Side-chain substitutions in a minibinder against a bacterial nuclear transport factor 2 family protein

Target sequence: MKKLLLLQLIALLFIACGKQPQQRYFAESAEIETLKSGIKAYETGDWDKWKSHFADTAKIFVNSTKPLTPEKRLEGLKAMTSAMSKYGFNHEKEYIEMVLDKEDETWVYYWATHKGTFASNNKELTIPVHLAVQFVNGKIAEEHIYFDGTEMNAEFAAIVAEKAKAEDTTEVSED

Starting binder sequence: MSSLPAAQFFGADEPLTDAEVYRLATAHLRERFGDDPDDEDVAQFKARFFAQFRERYFAENFDAFVQ

This is the structural model for those sequences.
């Protein structure tokens, strides 16, 4: 009796000692849906809803290791989108997954192409964007935004230069 | 002149090239997932990550860039 029970307990210990890896990679999650909701809020200009997805202490890194607050990021987003007649992401080829890191922190990784049309000259830019987004208690705690800003920066610089050139031509013509 | 520097529209101090974006994104992976070559699940995730990066960012020059 007791020897048989001990053998059964030993067998259960072998089963419990099996190396069962924790699931760390998810195609679907509540955090994935929250990020998608934030992206939709961005695309529709619903800035109150966009901001509601962030923790009050969230840190946002735009091509940088220097953080912004959600409020400061929102200022930049409003400035950028106000210069555009049309903007958004291509959702047909987007890629998204949730992953738990080595410290069991929750990250959502998002890949899509951003398209924006400048109102002043009708130029359209198509820019790959990658997001790495940490979630804590259902809110965004960190958002890292990665994209090649070279073309966007050149277009804004050209718009600024054209305005300065027009002003200088006006002033010189009085001589 | 209510002109803003182009960097302020991005929220970054300076624009980044694809090379600098790659360095920042891969530094994030190293920090959060380490670089243990024997961790097969991490290796598979990194392979998916780099496949997305390769497909979208560097077109004709990705192999030369990552060497």
């Amino acid at each position: 009796m007791k020897k048989l029970l001990l053998l059964q307990l030993i067998a259960l210990l072998f089963i419990a000692c099996g190396k069962q890896p924790q699931q760390r990679y998810f195609a679907e999650s509540a955090e994935i849906e929250t990020l998608k909701s934030g992206i939709k809020a961005y695309e529709t200009g619903d800035w109150d809803k966009w901001k509601s997805h962030f923790a009050d202490t969230a840190k946002i890194f735009v091509n940088s290791t220097k953080p912004l607050t959600p409020e400061k990021r929102l200022e930049g987003l409003k400035a950028m989108t106000s210069a555009m007649s049309k903007y958004g992401f291509n959702h047909e080829k987007e890629y998204i997954e949730m992953v738990l890191d080595k410290e069991d922190e929750t990250w959502v990784y998002y890949w899509a192409t951003h398209k924006g049309t400048f109102a002043s000259n009708n130029k359209e830019l198509t820019i790959p964007v990658h997001l790495a987004v940490q979630f804590v208690n259902g809110k965004i705690a960190e958002e890292h935004i990665y994209f090649d800003g070279t073309e966007m920066n050149a277009e804004f610089a050209a718009i600024v230069a054209e305005k300065a050139k027009a002003e200088d031509t006006t002033e010189v013509s009085e001589d | 002149m209510s002109s803003l520097p182009a960097a302020q529209f991005f929220g970054a101090d300076e624009p980044l090239t694809d090379a600098e974006v790659y360095r920042l994104a891969t530094a994030h992976l190293r920090e959060r997932f380490g670089d243990d070559p024997d961790d097969e699940d991490v290796a598979q995730f990194k392979a998916r990550f780099f496949a997305q990066f390769r497909e979208r960012y560097f077109a004709e020059n990705f192999d030369a860039f990552v060497q």

The target, a bacterial protein of the nuclear transport factor 2 family, offers a site made of strands, helices and loops. Its strands present Val99, Trp107, Tyr109, Trp111 and Tyr146 to the second and third helices of the 67-residue binder. The binder's first helix lies against a helical patch of the target that includes Met80, Met152 and Phe156.

All structures and outcomes here are computed, with no experiment to confirm them. Each round makes substitutions in the running best, initially the starting binder, and is judged against it.

In round 1, the binder bearing R32W and R56W is predicted to underperform the running best by a wide margin. Binder Arg32 normally forms a salt bridge with target Glu105 and packs against Trp107, while binder Arg56 hydrogen bonds to the backbone of target Lys93 and rests on Trp111. Tryptophan is uncharged and far less flexible, so it may suit neither spot. The variant cannot be placed reliably on the target, leaving its contacts unknown.

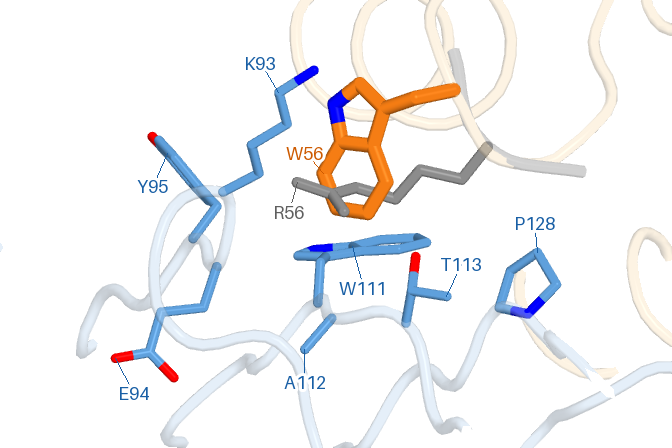
R56W, laid onto the earlier design's pose near target Lys93, Trp111 and Pro128, with the old side chain gray, the new one orange and target residues blue. Dashes in these pictures mark polar contacts in a single prediction; the description keeps to bonds found in a majority of the models.

Introduced in round 2, G11Y and H28W give a predicted affinity that is compromised. Binder Trp28 keeps the histidine's packing against target Trp107, Tyr109 and Ala132 and reaches His144, but loses the hydrogen bond to Tyr109. Binder Tyr11 touches target Asn153, where glycine contributed little. The added bulk may not repay the lost bond, though removing a loop glycine could also strain the backbone.

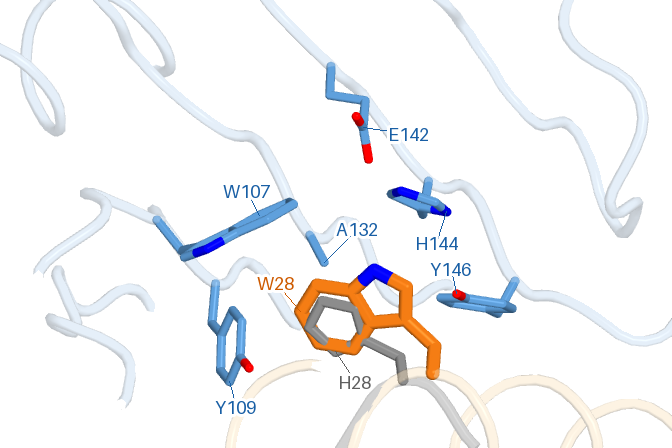
H28W beside target Trp107, Tyr109, Ala132 and His144.

Round 3 brings R32G and R48N, and the running best is by far the better predicted binder of the two. Both binder arginines pair with target glutamates, Arg32 with Glu105 and Arg48 with Glu97. Neither replacement can make a salt bridge, and glycine also tends to destabilize helices. These are plausible causes, but no dependable model of the complex emerges to check them.

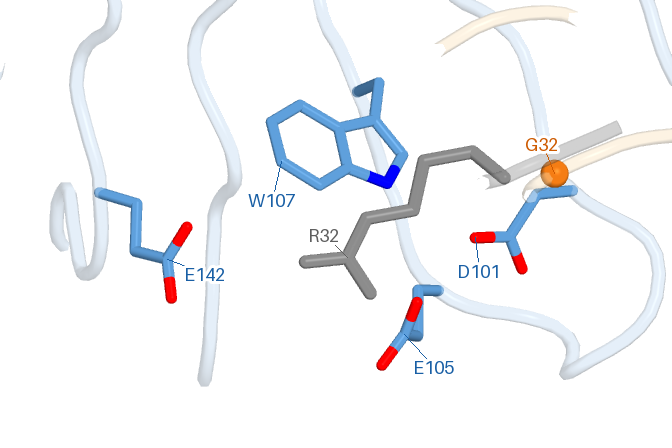
R32G near target Asp101, Glu105 and Trp107.

Once F10L and F49N are introduced in round 4, the modelled interaction weakens. Binder Phe10 lies against target Phe147, Met152 and Asn153, and leucine retains only Asn153. Binder Phe49 covers target Trp111 and His130, and asparagine retains only Trp111. Both changes give up a broad, nonpolar ring, so poorer packing is a likely explanation.

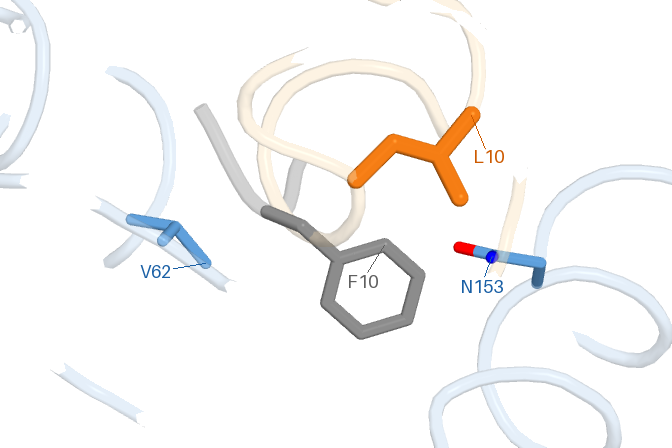
F10L near target Val62 and Asn153, with the old binder laid onto the new pose.

In round 5, the binder bearing R32M and R56V is expected to stick to the target far worse than the running best. As in round 1, no trustworthy bound arrangement is found. Flexible methionine and small valine do not rescue these positions, which suggests that the loss of arginine's charge or hydrogen bonding matters more than excess bulk.

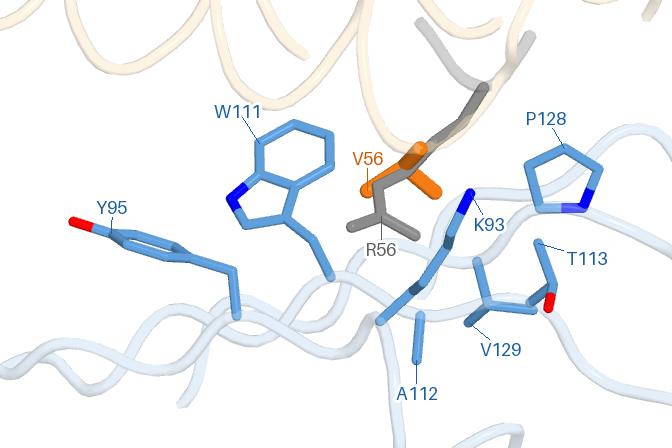
R56V near target Lys93, Trp111 and Pro128.

All told, the F9V and D41E variant of round 6 is predicted to bind more strongly, and it becomes the running best. Binder Val9 gives up the phenylalanine's contacts with target Ala79 and Phe156, but keeps Met80, meets Gly76 and makes a backbone hydrogen bond to Arg73. Binder Leu4 takes over Ala79 and Phe156, so the smaller side chain may let this end of the binder settle differently. Binder Glu41 only grazes the target and loses the aspartate's backbone hydrogen bond to Tyr25, which offers no evident reason for a gain.

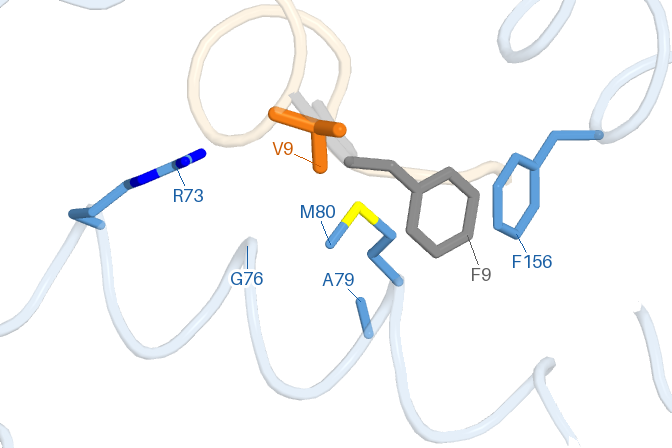
F9V among target Arg73, Gly76, Ala79, Met80 and Phe156.

In round 7, the binder bearing E41D and F45L falls far behind the running best in predicted binding. Binder Phe45 spans target Glu97, Val99 and Tyr109, whereas leucine keeps only Val99 and engages Tyr25. The restored binder Asp41 gains a salt bridge to target Arg24, while binder Asp39 loses its own. With that charge pairing merely exchanged, the missing ring on the target's strands looks the likelier cause.

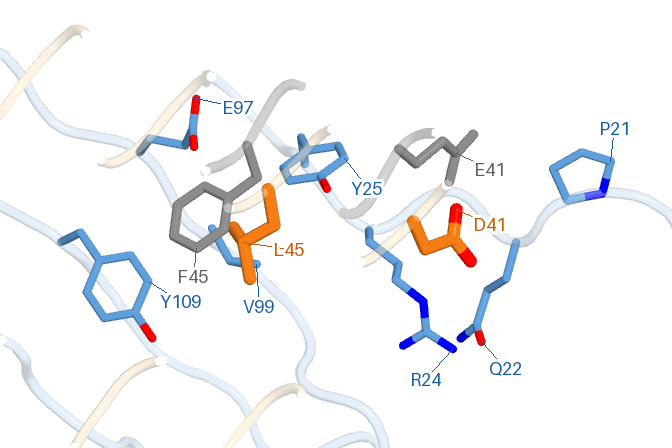
F45L and E41D near target Arg24, Tyr25, Glu97, Val99 and Tyr109.

Round 8 introduces S3N and F45L, and predicted affinity drops. Binder position 3 has no lasting contact with the target as either serine or asparagine. Binder Leu45 again engages target Tyr25, this time losing Glu97, Val99 and Tyr109 altogether, and binder His28 and Phe33 stop packing against Tyr109. Two setbacks sharing F45L suggest that the ring helps seat this part of the interface.

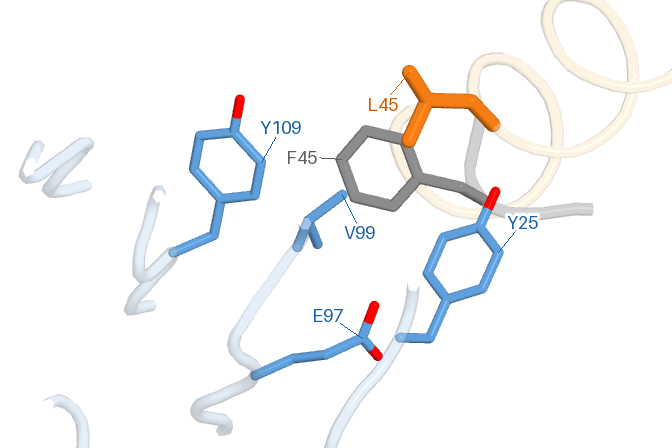
F45L beside target Tyr25, Glu97, Val99 and Tyr109.

Between the running best and round 9's H28V and R32I variant, the predicted advantage lies heavily with the running best. The variant has no credible position on the target. Its side chains cannot supply binder His28's hydrogen bond to target Tyr109 or binder Arg32's salt bridge to target Glu105. Both also branch close to the backbone, which can be unfavorable in a helix.

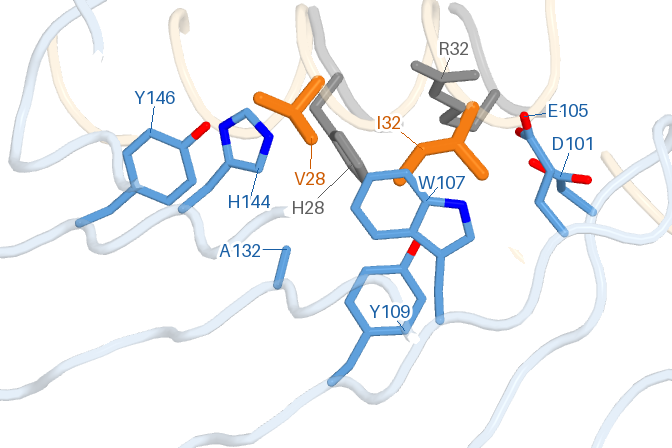
R32I and H28V near target Glu105, Trp107, Tyr109 and Ala132.

With L16D and F33I in place in round 10, the computed interaction loosens. Binder Asp16 stays against target Asn63, as leucine did, and adds a hydrogen bond to it and a backbone hydrogen bond to Thr150. Binder Ile33, however, keeps only target Asp101 from a phenylalanine footprint that also covered Val99, Leu100 and Tyr109. The new polar bonds may not offset that lost packing, particularly with a negative charge brought near target Asp148.

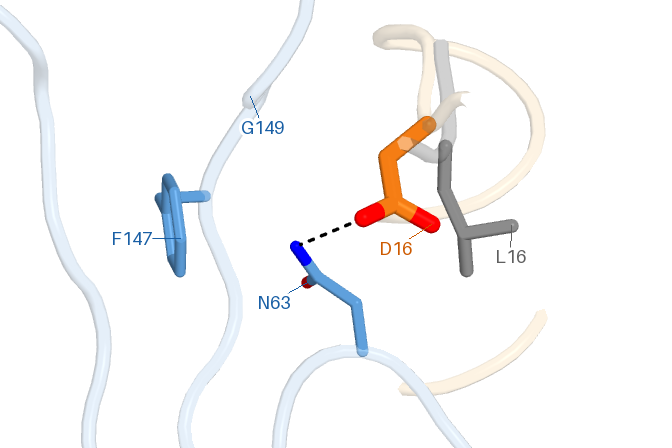
L16D beside target Asn63, Phe147 and Gly149.

In round 11, the binder bearing D18S and E41D is predicted to hold the target better than the running best, and takes its place. Binder Asp18 sits close to target Asp148, where like charges repel. Serine removes that charge, keeps the backbone hydrogen bond and adds a side-chain hydrogen bond to Asp148. Binder position 41, now back to its starting residue, makes only glancing contact before and after. Relief of the repulsion is therefore the more plausible source of the gain, although it is not tested alone.

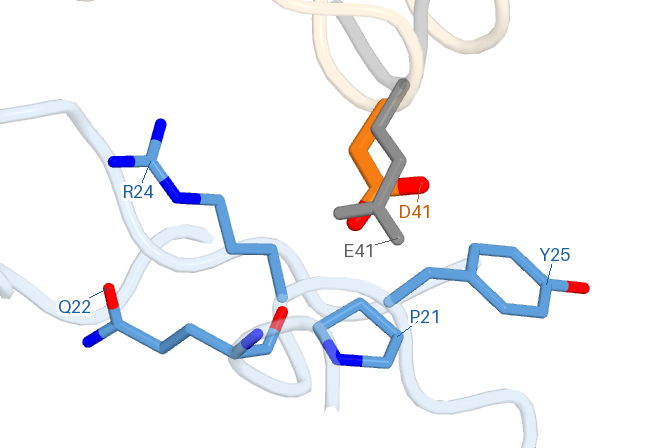
E41D near target Gln22, Arg24 and Tyr25.

Overall, the A7M and F10M variant of round 12 is predicted to bind about the same, and the running best stays. Binder Met7 finds no stable partner on the target. Binder Met10 preserves the phenylalanine's contacts with target Phe147 and Met152 and trades Asn153 for Gly149. A long, flexible nonpolar chain seems able to stand in for the ring here, perhaps reaching surface that leucine missed in round 4.

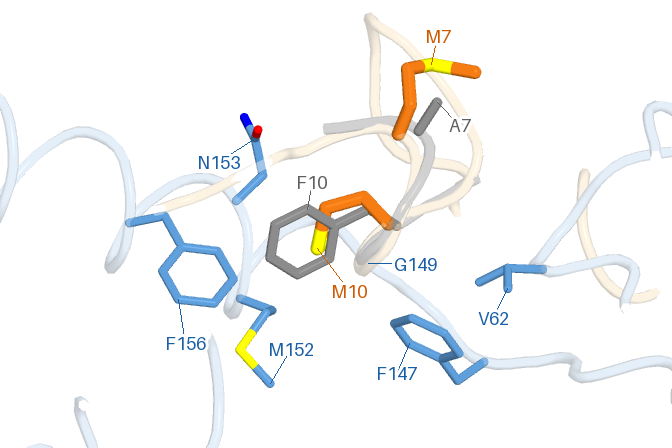
F10M and A7M near target Phe147, Gly149, Met152 and Asn153.

In round 13, the binder bearing R48I and Y57M greatly underperforms the running best in the predictions. Binder Ile48 touches target Tyr95 but cannot replace the arginine's salt bridge to Glu97. Binder Met57 still lies against target Trp111 and Pro128, but lacks the tyrosine's hydrogen bonds to the backbone of Pro128, His130 and Tyr146. The charge, the ring and the hydroxyl all go at once, so their costs cannot be separated.

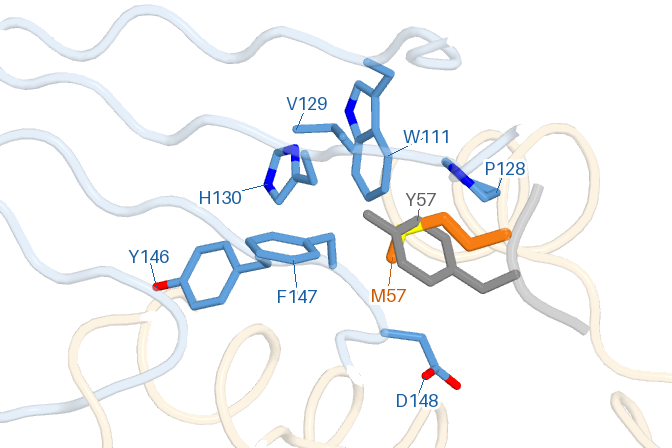
Y57M among target Trp111, Pro128, His130 and Tyr146.

Introduced in round 14, F49L and Y57D sharply reduce predicted affinity. Binder Leu49 only brushes target Trp111 and His130, which the phenylalanine covered, and binder Asp57 keeps no consistent target contact. Binder Phe53 shifts from target Trp111 to His130. A short, charged side chain is probably a poor match for the largely nonpolar pocket around position 57, and much of the packing on Trp111 disappears.

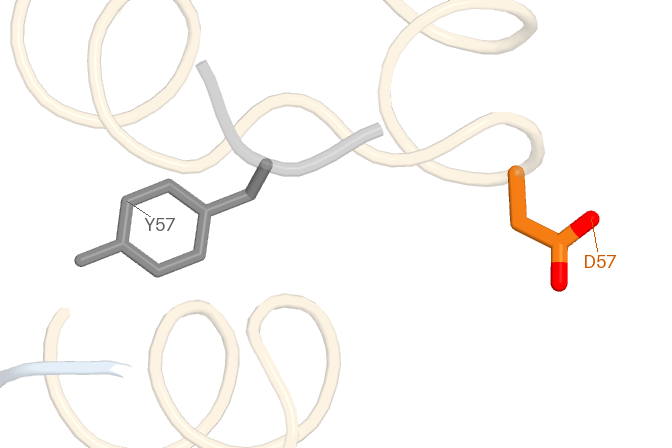
Y57D, with the old binder laid onto the new pose and no target residue near enough to draw.

Round 15 brings A6Y and Y57F, and the variant, predicted to be the better binder of the two, becomes the running best. Where alanine had no steady contact, binder Tyr6 spreads over target Gly149, Met152, Asn153 and Phe156. Binder Phe57 gives up the tyrosine's hydrogen bonds, but keeps target Trp111 and Pro128 and adds packing against Val129, His130 and Phe147. Either substitution could drive the gain. Together with rounds 13 and 14, this suggests that the ring at position 57 matters more than the hydroxyl.

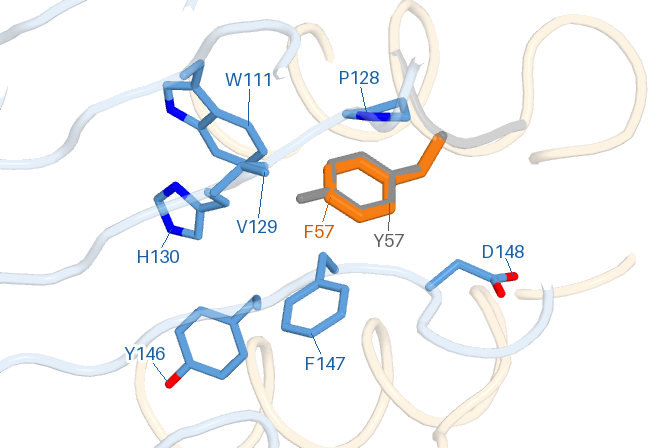
Y57F among target Trp111, Pro128, Val129, His130 and Phe147.

Once Y6A and P15V are introduced in round 16, the predicted interaction weakens, and neither is kept. Binder Ala6 retains only target Asn153 from the tyrosine's footprint. Binder Val15 touches target Gly149, Thr150 and Asn153, just as proline did. The contacts point to the loss of Tyr6, although removing proline could also loosen the loop.

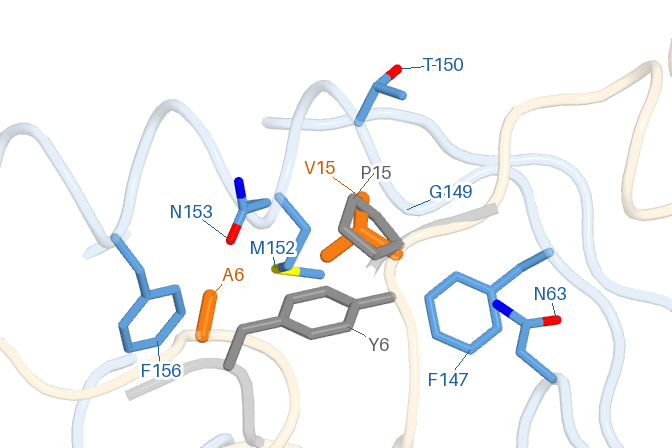
Y6A and P15V near target Gly149, Thr150, Met152, Asn153 and Phe156.

The best design overall comes from round 15 and carries A6Y, F9V, D18S and Y57F. Its interface is modelled with confidence, and its predicted binding is far better than that of the starting binder.

Final binder sequence: MSSLPYAQVFGADEPLTSAEVYRLATAHLRERFGDDPDDEDVAQFKARFFAQFRERFFAENFDAFVQ

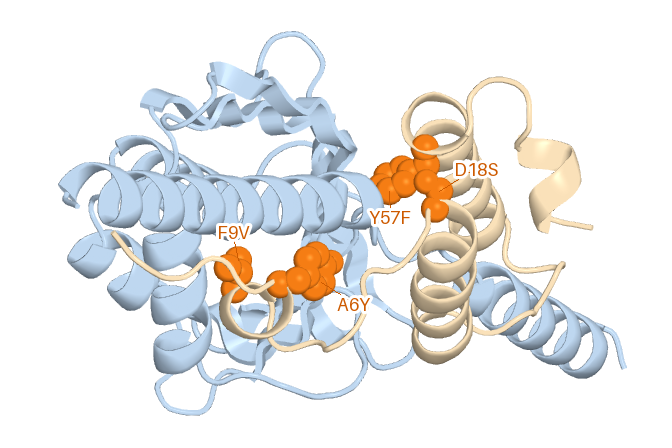
The final complex, with the target pale blue, the binder pale orange and side chains that differ from the start as orange spheres.

The predictions favor broad aromatic coverage of this target's strands, with binder Phe33 and Phe45 over target Val99 and Tyr109, and binder Phe49 and Phe57 around target Trp111 and His130. On the helical patch around target Met80, Met152 and Phe156, they favor tyrosine at binder position 6, a compact valine at 9, and phenylalanine or methionine at 10.

Among polar contacts, the preferred designs keep binder Arg32 paired with target Glu105, Arg48 with Glu97, Arg56 with the Lys93 backbone, and His28 with Tyr109. A small, neutral hydrogen bond donor suits binder position 18, opposite target Asp148, while position 41 shows no clear preference between aspartate and glutamate. The predictions argue against removing those arginines, shrinking the aromatic residues on the strands, or placing an acid at binder position 18 or 57. Because every round changes two residues, each single-position preference remains an inference.